Client: How does a small helical binder grip a site made of a short helix and several loops, where hydrophobic side chains lie among charges and backbone polar groups? My target is 7,8-dihydroneopterin aldolase from an unclassified Synechococcus.

The target sequence is: MSQTRLVLRGLSFHAHHGYRPEEALLGARFVVDVELQLALVPQEDDLAHTVDYAQVYEAVREEVTQQRYRLIETLADRIAERLWQSYPQVEALTVRVHKPQAPLPGLFDDVYVEIVRHRSSNS

The starting 64-residue minibinder is: QNLSKKEIEEEVKEIMKKEGISAKELYDLVITYVKLNKKYGGFPPSVKKKIKDVIKFLKEEISQ

A model of the two together, with the target as the first chain:
Amino acid sequence: MSQTRLVLRGLSFHAHHGYRPEEALLGARFVVDVELQLALVPQEDDLAHTVDYAQVYEAVREEVTQQRYRLIETLADRIAERLWQSYPQVEALTVRVHKPQAPLPGLFDDVYVEIVRHRSSNS
Amino acid sequence: QNLSKKEIEEEVKEIMKKEGISAKELYDLVITYVKLNKKYGGFPPSVKKKIKDVIKFLKEEISQ
Repeated sequence: MSQTRLVLRGLSFHAHHGYRPEEALLGARFVVDVELQLALVPQEDDLAHTVDYAQVYEAVREEVTQQRYRLIETLADRIAERLWQSYPQVEALTVRVHKPQAPLPGLFDDVYVEIVRHRSSNS
Repeated sequence: QNLSKKEIEEEVKEIMKKEGISAKELYDLVITYVKLNKKYGGFPPSVKKKIKDVIKFLKEEISQ
């Protein structure tokens, strides 16, 4: 049986998450990835039978831009919780929040957190 | 995002009060943060404008 995974990758926002006063004041770039594992999708070409990725995008945008959290772990958890509750048909999800401009003095490519959720097997 | 000069000054004062830090301390944090962000291509134009106003205000506060 085939499985379907809806992926929104590289959703970029300027927002003010962080515990440092200069981060709160000036903000940083945050990048969000979302992966939603769907049950088998009907063969019909109809949005009513799948998750609308435009609605997923808006939920992420609202959490990132209309809230302020001190830790990116908290932001990731809030995004995951909102999507989890909004789409009970989703069997598993992954949310990654990247902070590539983390205020570290060294050279690096990226800093991110990842939240993974699975529904119980009692479907 | 296009905050007036007065709104920016109020935000800066509120942060100093909330964090219990002086204008000099916040100035040093801002300067360090801006320098670190140069390695990532810096900030969007609207934020660059805010940075200028923030730095100007903090310098005035330090001078008093």

Consultant: The binder's three helices gather around the target helix spanning Pro21 to Leu26. Its second helix and the following loop also reach the target loop from Gln101 to Phe108, while binder Pro44 and Val47 meet target His14. All structures and effects on binding here are computational predictions, not measurements. Each variant is compared with the parent sequence, meaning the best design so far.

Client: What happens with Leu26 to Phe, Leu36 to Trp and Lys39 to Arg in the binder's second helix?

Consultant: Predicted affinity is higher, and all three mutations enter the parent sequence. Binder Leu26 only grazes target Pro21, whereas Phe covers Pro21, Glu22 and Leu25. Trp36 extends a contact with target Pro103 to Leu104 and Pro105. Arg39 keeps lysine's hydrogen bonds to the target backbone, adds one at Pro105 and rests against Leu107. Broader coverage probably helps, though no single mutation can take the credit.

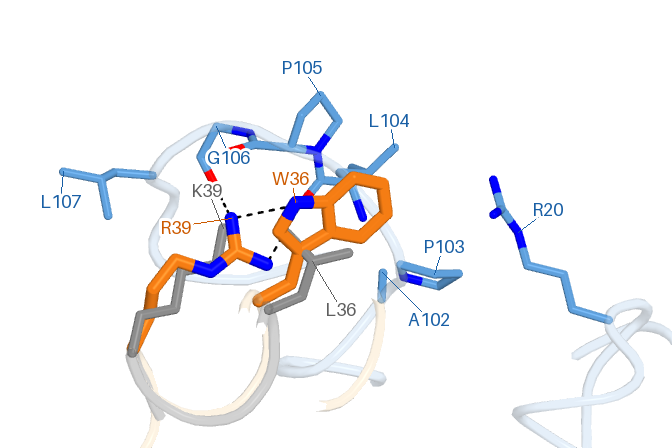
Lys39 to Arg and Leu36 to Trp beside target Pro103 to Leu107, with old side chains gray, new ones orange and target residues blue. Here and below, any dashes link polar atoms that lie close in one sampled model; the description keeps to bonds found in a majority of the models.

Client: And Val47 to Thr, in the third helix?

Consultant: Predicted affinity is about the same, so Val stays. The similarly sized threonine replaces packing against target His14 with a hydrogen bond to it, apparently an even trade.

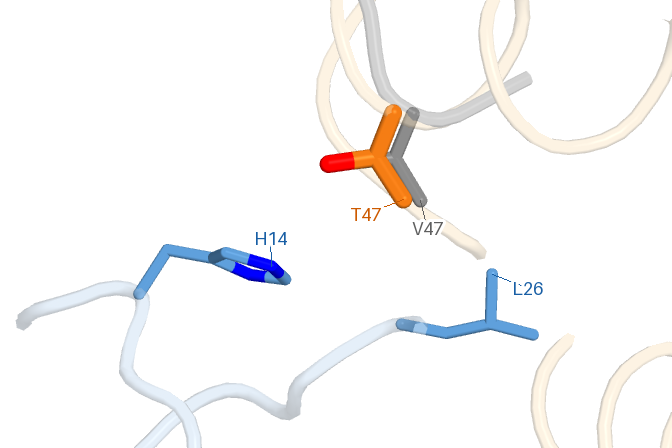
Val47 to Thr near target His14 and Leu26.

Client: What about Pro44 to Ile, in the loop before that helix?

Consultant: Predicted binding hardly changes, and Pro remains. Both side chains lie against target His14, suggesting that this contact does not require proline's ring.

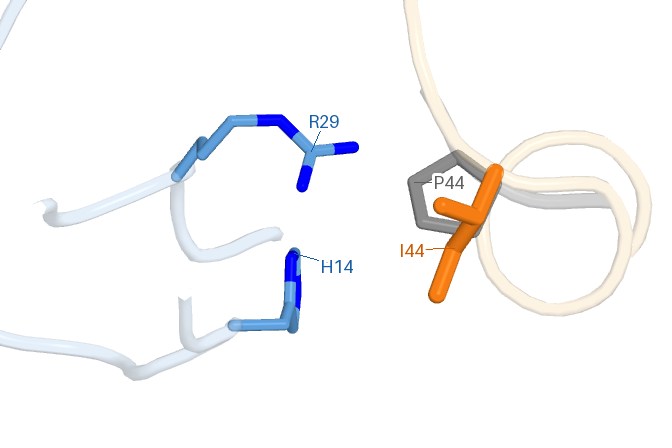
Pro44 to Ile near target His14 and Arg29.

Client: How does Val47 to Trp fare?

Consultant: This variant is a poorer predicted binder and is dropped. Trp still meets target His14, and binder Phe43 gains contacts, but binder Lys50 and Ile51 lose their packing against target Leu25 and Leu26, respectively. The bulky indole may nudge the third helix away from those leucines.

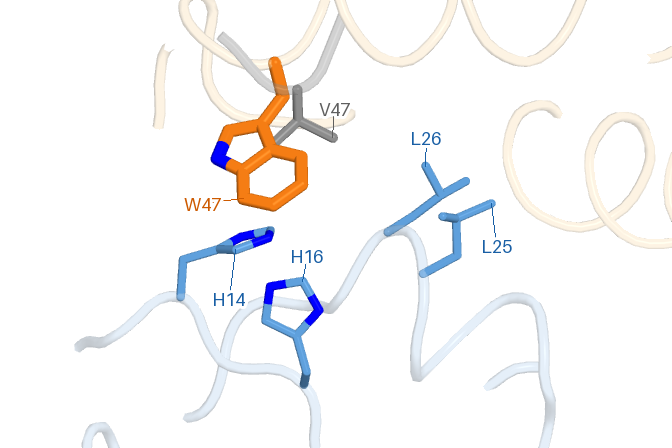
Val47 to Trp among target His14, His16, Leu25 and Leu26.

Client: What does Asn37 to Thr do in the second helix?

Consultant: It gives a better predicted binder and joins the parent sequence. Thr gives up asparagine's hydrogen bond to target Gln101 but stays against that residue. Binder Tyr40 swaps its packing on Gln101 for a hydrogen bond from its own backbone, and binder Phe43 settles against target Leu26. The shorter side chain may let the binder's loop sit more favorably.

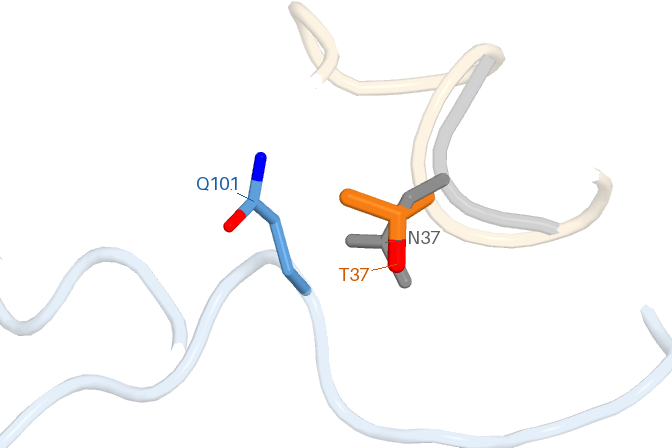
Asn37 to Thr beside target Gln101.

Client: And Val54 to Ser, in the third helix?

Consultant: Predicted affinity holds level, so Val is retained. The small, polar serine loses most of valine's contact with target Leu25, which suggests that this particular contact contributes little.

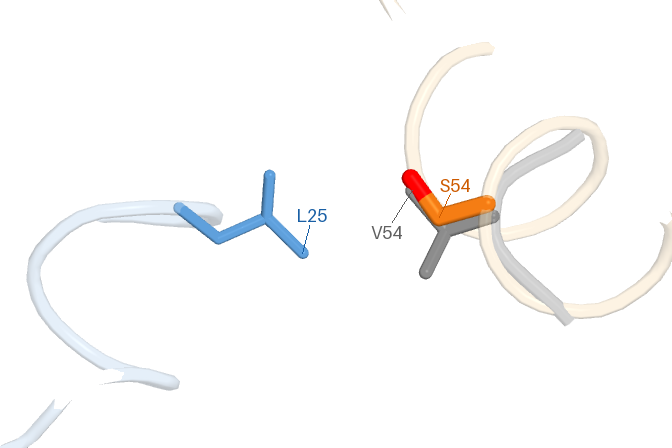
Val54 to Ser beside target Leu25.

Client: Suppose Arg39 to Met comes with Gly41 to Leu in the loop and Lys50 to Tyr in the third helix?

Consultant: Predicted affinity is much lower, and none is kept. Met lacks arginine's side-chain donors and loses the hydrogen bonds to the target backbone at Leu104, Pro105 and Gly106. Binder Tyr40 also loses its bonds to target Gln101 and Phe108. Leu41, like glycine, only skims Gln101, while Tyr50 preserves the contacts with target Leu25 and adds Leu26. The lost hydrogen bonds are a plausible cause, but the mutations are not separated.

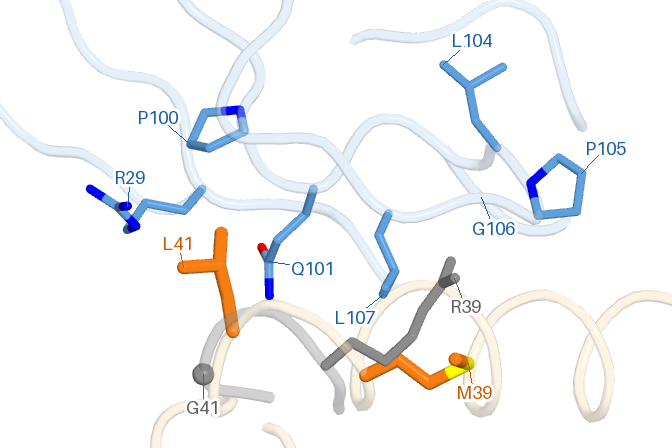
Arg39 to Met and Gly41 to Leu near target Gln101 and Leu104 to Leu107.

Client: What does Val47 to Thr do in the current parent sequence?

Consultant: Again predicted binding is essentially unchanged, and Val stays. This time Thr leans on target Leu26 in place of His14, so a small residue here seems able to serve either neighbor.

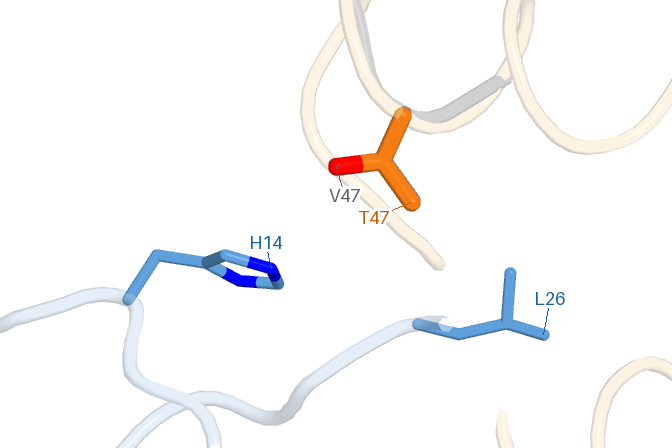
Val47 to Thr with target His14 and Leu26.

Client: How about Lys6 to Glu, in the first helix?

Consultant: The variant is a comparable predicted binder and is not adopted. Neither residue makes lasting contact with the target, which probably explains why reversing the charge matters so little.

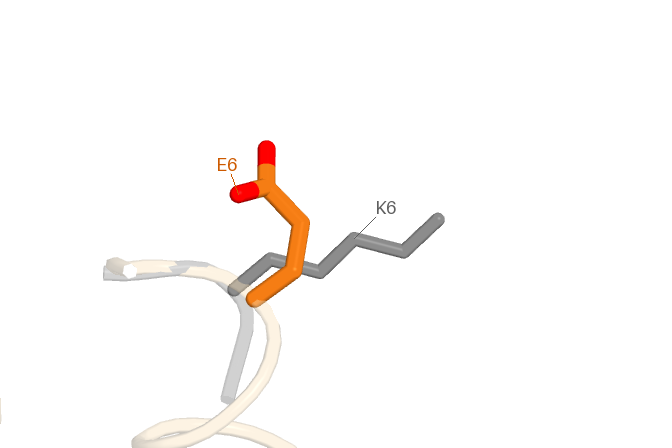
Lys6 to Glu, with no target residue close enough to draw.

Client: What follows from Phe26 to Gln, Tyr33 to Glu and Trp36 to Arg, all in the second helix?

Consultant: A far poorer predicted binder, so the parent sequence stands. Gln26 hardly reaches the target helix that Phe covers. Glu33 loses tyrosine's hydrogen bond to the target's Gly27 backbone and its packing on Glu23 and Pro103, and puts a negative charge near Glu22. Arg36 bonds to the target backbone at Gln101 and Ala102 but leaves Leu104 and Pro105. Lost aromatic surface and charge repulsion may both contribute.

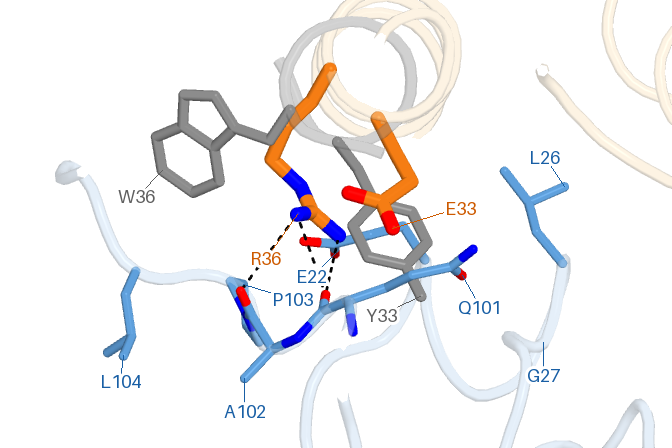
Tyr33 to Glu and Trp36 to Arg near target Glu22, Gly27 and Gln101 to Leu104.

Client: And Phe43 to Asn alone, in the loop?

Consultant: Predicted affinity is far lower, so Phe stays. Its ring rests on target Leu26, whereas the polar Asn merely brushes Gln101. Binder Tyr33 also loses target Glu23 and Pro103, and binder Pro44 loses target His14. The ring therefore seems to support the interface well beyond its own contact.

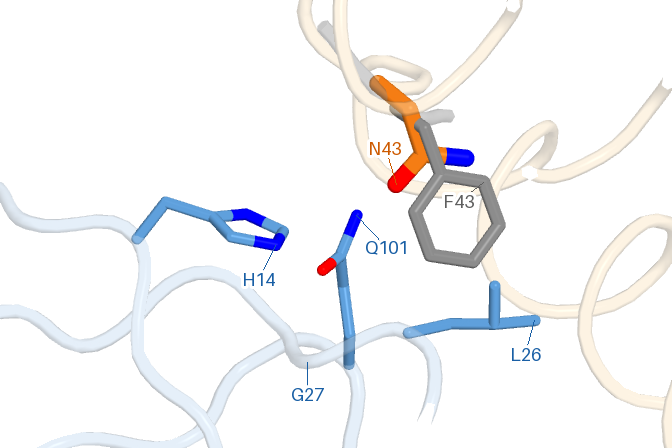
Phe43 to Asn near target His14, Leu26 and Gln101.

Client: What about Tyr40 to Lys, in the same loop?

Consultant: This is a better predicted binder and becomes the parent sequence. Lys keeps the binder's backbone bond to target Gln101 and the packing on Phe108, and also lies against Gln101. It trades tyrosine's hydrogen bond to the Phe108 backbone for bonds to the Ala102 and Leu104 backbone, although binder Arg39 loses its bond to target Gly106. A flexible chain ending in an amine plausibly suits this loop's carbonyls.

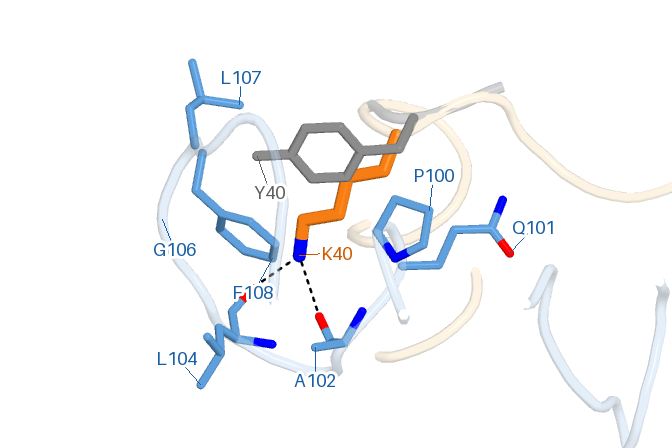
Tyr40 to Lys among target Gln101, Ala102, Leu104 and Phe108.

Client: How does Gly42 to Tyr, also in the loop, turn out?

Consultant: Predicted affinity is lower, and Gly is retained. Glycine's backbone hydrogen-bonds to target Gln101, which Tyr scarcely contacts. Binder Lys40 also loses its bonds to target Gln101 and Ala102, while gaining one to Gly106. The turn may depend on glycine's backbone freedom.

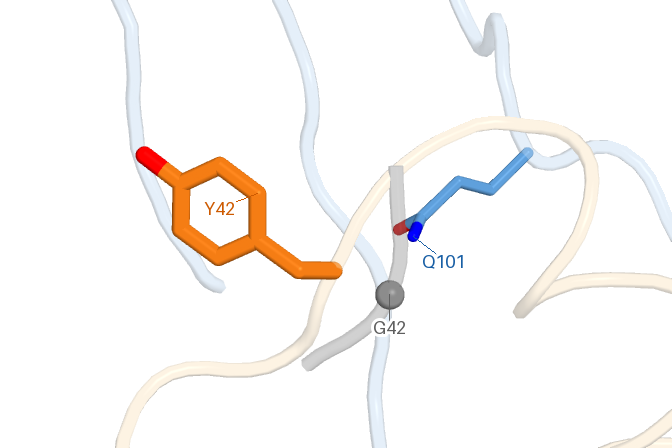
Gly42 to Tyr beside target Gln101.

Client: What if Val12 to Glu in the first helix accompanies Leu29 to Arg and Tyr33 to Ser in the second?

Consultant: That variant is a much poorer predicted binder and is discarded. Glu12 still meets target Leu25, and Arg29 adds a salt bridge to target Glu22. Ser33, however, loses tyrosine's broad packing and its bond to target Gly27. Serine is probably too short to span the target's helix and loop, although the other mutations may share the blame.

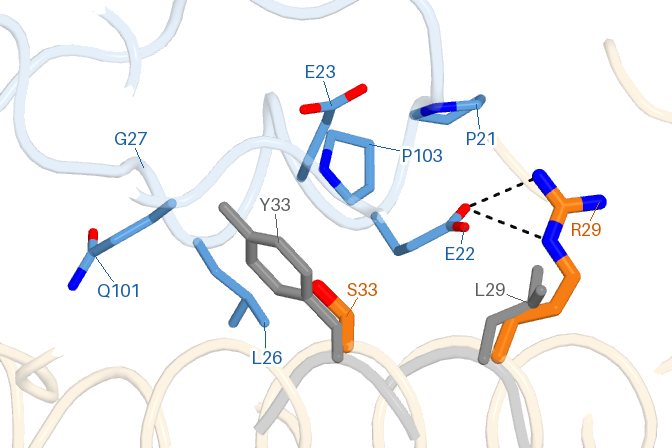
Tyr33 to Ser and Leu29 to Arg near target Glu22, Glu23, Gly27 and Pro103.

Client: And Val34 to Ile, in the second helix?

Consultant: There is no clear change in predicted affinity, so Val remains. The extra carbon turns a glancing contact with target Leu26 into packing. Meanwhile, binder Lys40 shifts its bonds from the target backbone at Ala102 and Leu104 to Phe108 and Asp109, and binder Arg39 leaves target Leu107. Gains and losses may cancel.

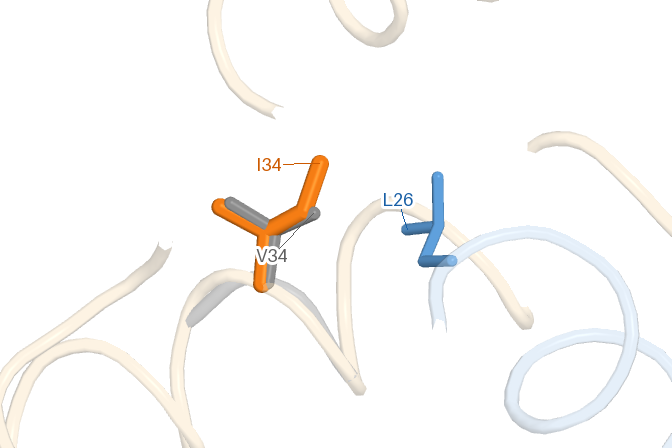
Val34 to Ile beside target Leu26.

Client: What does Lys40 to Ile do?

Consultant: It makes a poorer predicted binder, and Lys stays. Ile still lies against target Gln101 and Phe108, but the position's hydrogen bonds disappear. Since both Tyr and Lys bond to the target backbone, packing alone seems a weaker fit here.

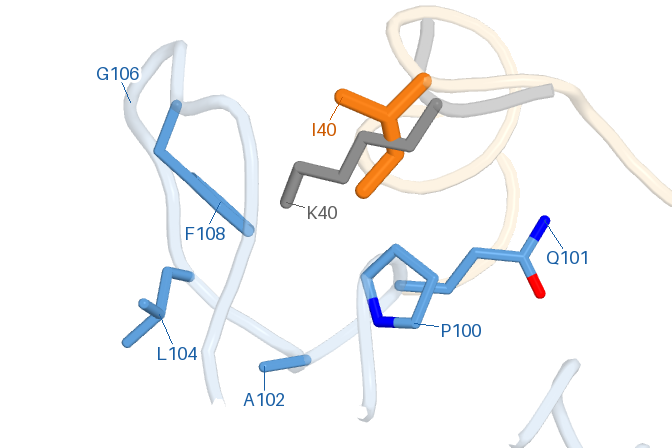
Lys40 to Ile near target Gln101, Ala102, Leu104 and Phe108.

Client: How about Trp36 to Ile, with Ile51 to Val and Val54 to Leu in the third helix?

Consultant: Predicted affinity is much lower, and all three are dropped. Ile36 holds target Pro103 but gives up Leu104 and Pro105. Val51 keeps target Leu26, and Leu54 reaches both target leucines, yet binder Val12 and Ile15 lose target Leu25 and Pro21, respectively. Either reduced loop coverage or altered helix packing could be responsible.

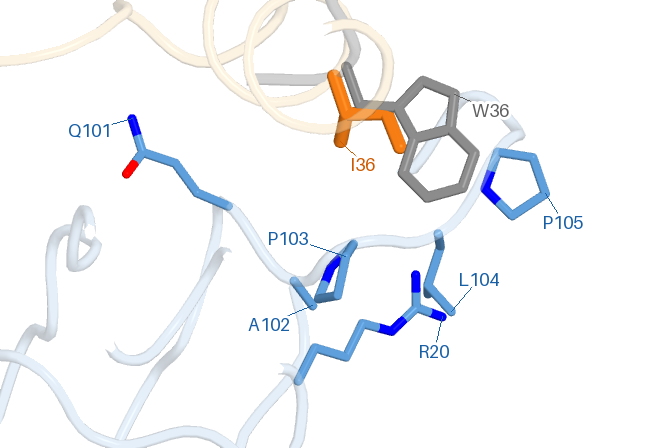
Trp36 to Ile beside target Pro103, Leu104 and Pro105.

Client: And one mutation in each helix: Glu11 to Trp, Val30 to Met and Ile51 to Met?

Consultant: The result is a far poorer predicted binder, which is not carried forward. Trp11 and Met51 preserve contacts with target Leu25 and Leu26, respectively, and Met30 presses on target Glu22, Leu25 and Leu26, which valine only skirts. Binder Lys40 and Arg39 shift just as in the neutral Val34 to Ile variant, so the contacts do not explain this loss.

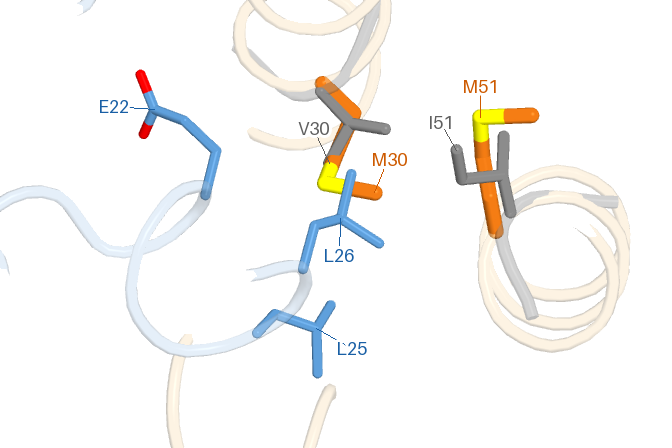
Val30 to Met and Ile51 to Met near target Glu22, Leu25 and Leu26.

Client: What happens with Phe26 to Ile, Phe43 to His and Val47 to Ile?

Consultant: Predicted affinity is lower, leaving the parent sequence in place. Ile26 retains target Pro21 but loses Glu22 and Leu25. The more polar His43 gives up target Leu26, and Ile47 keeps target His14 while binder Pro44 loses it. Removing the phenyl rings is a likely cause, though neither is isolated here.

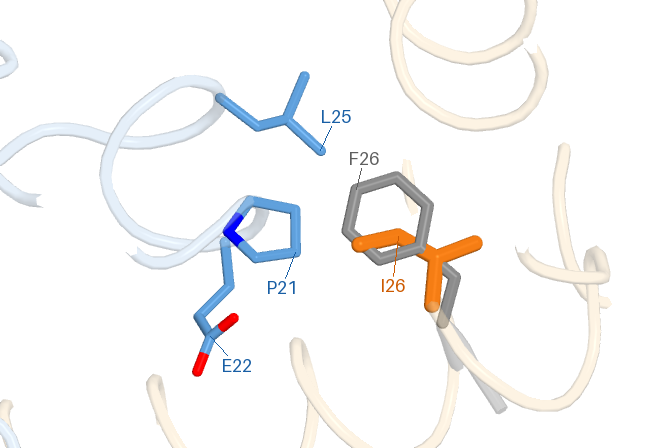
Phe26 to Ile beside target Pro21, Glu22 and Leu25.

Client: Which design is best overall?

Consultant: The one carrying Leu26 to Phe, Leu36 to Trp, Asn37 to Thr, Lys39 to Arg and Tyr40 to Lys. It is a far better predicted binder than the start, with a confidently modelled interface.

Its sequence is: QNLSKKEIEEEVKEIMKKEGISAKEFYDLVITYVKWTKRKGGFPPSVKKKIKDVIKFLKEEISQ

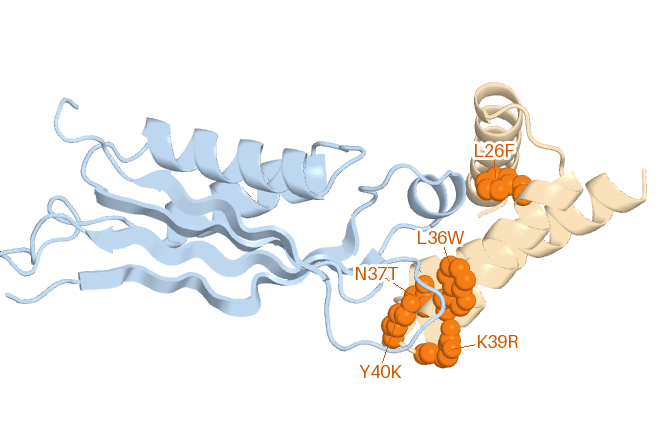
The whole final complex, with the target pale blue, the binder pale orange and side chains that differ from the start as orange spheres.

Client: So what does this target want from a binder?

Consultant: The predictions favor aromatic surface over the target's prolines and leucines. Binder Phe26 and Phe43 meet the target helix, Trp36 covers the loop, and Tyr33 spans both. Only Phe43 is tested alone; the evidence for the others comes from combined mutations.

Along the target loop, they favor long hydrogen-bond donors at binder positions 39 and 40, with compact Thr37 and flexible Gly42 beside target Gln101. Binder positions 6, 34, 44 and 54 tolerate the single mutations tried, and position 47 accepts Thr.

They argue against replacing those aromatic residues with smaller or more polar ones, putting a purely hydrophobic side chain at position 40, or adding a bulky ring at position 42 or 47.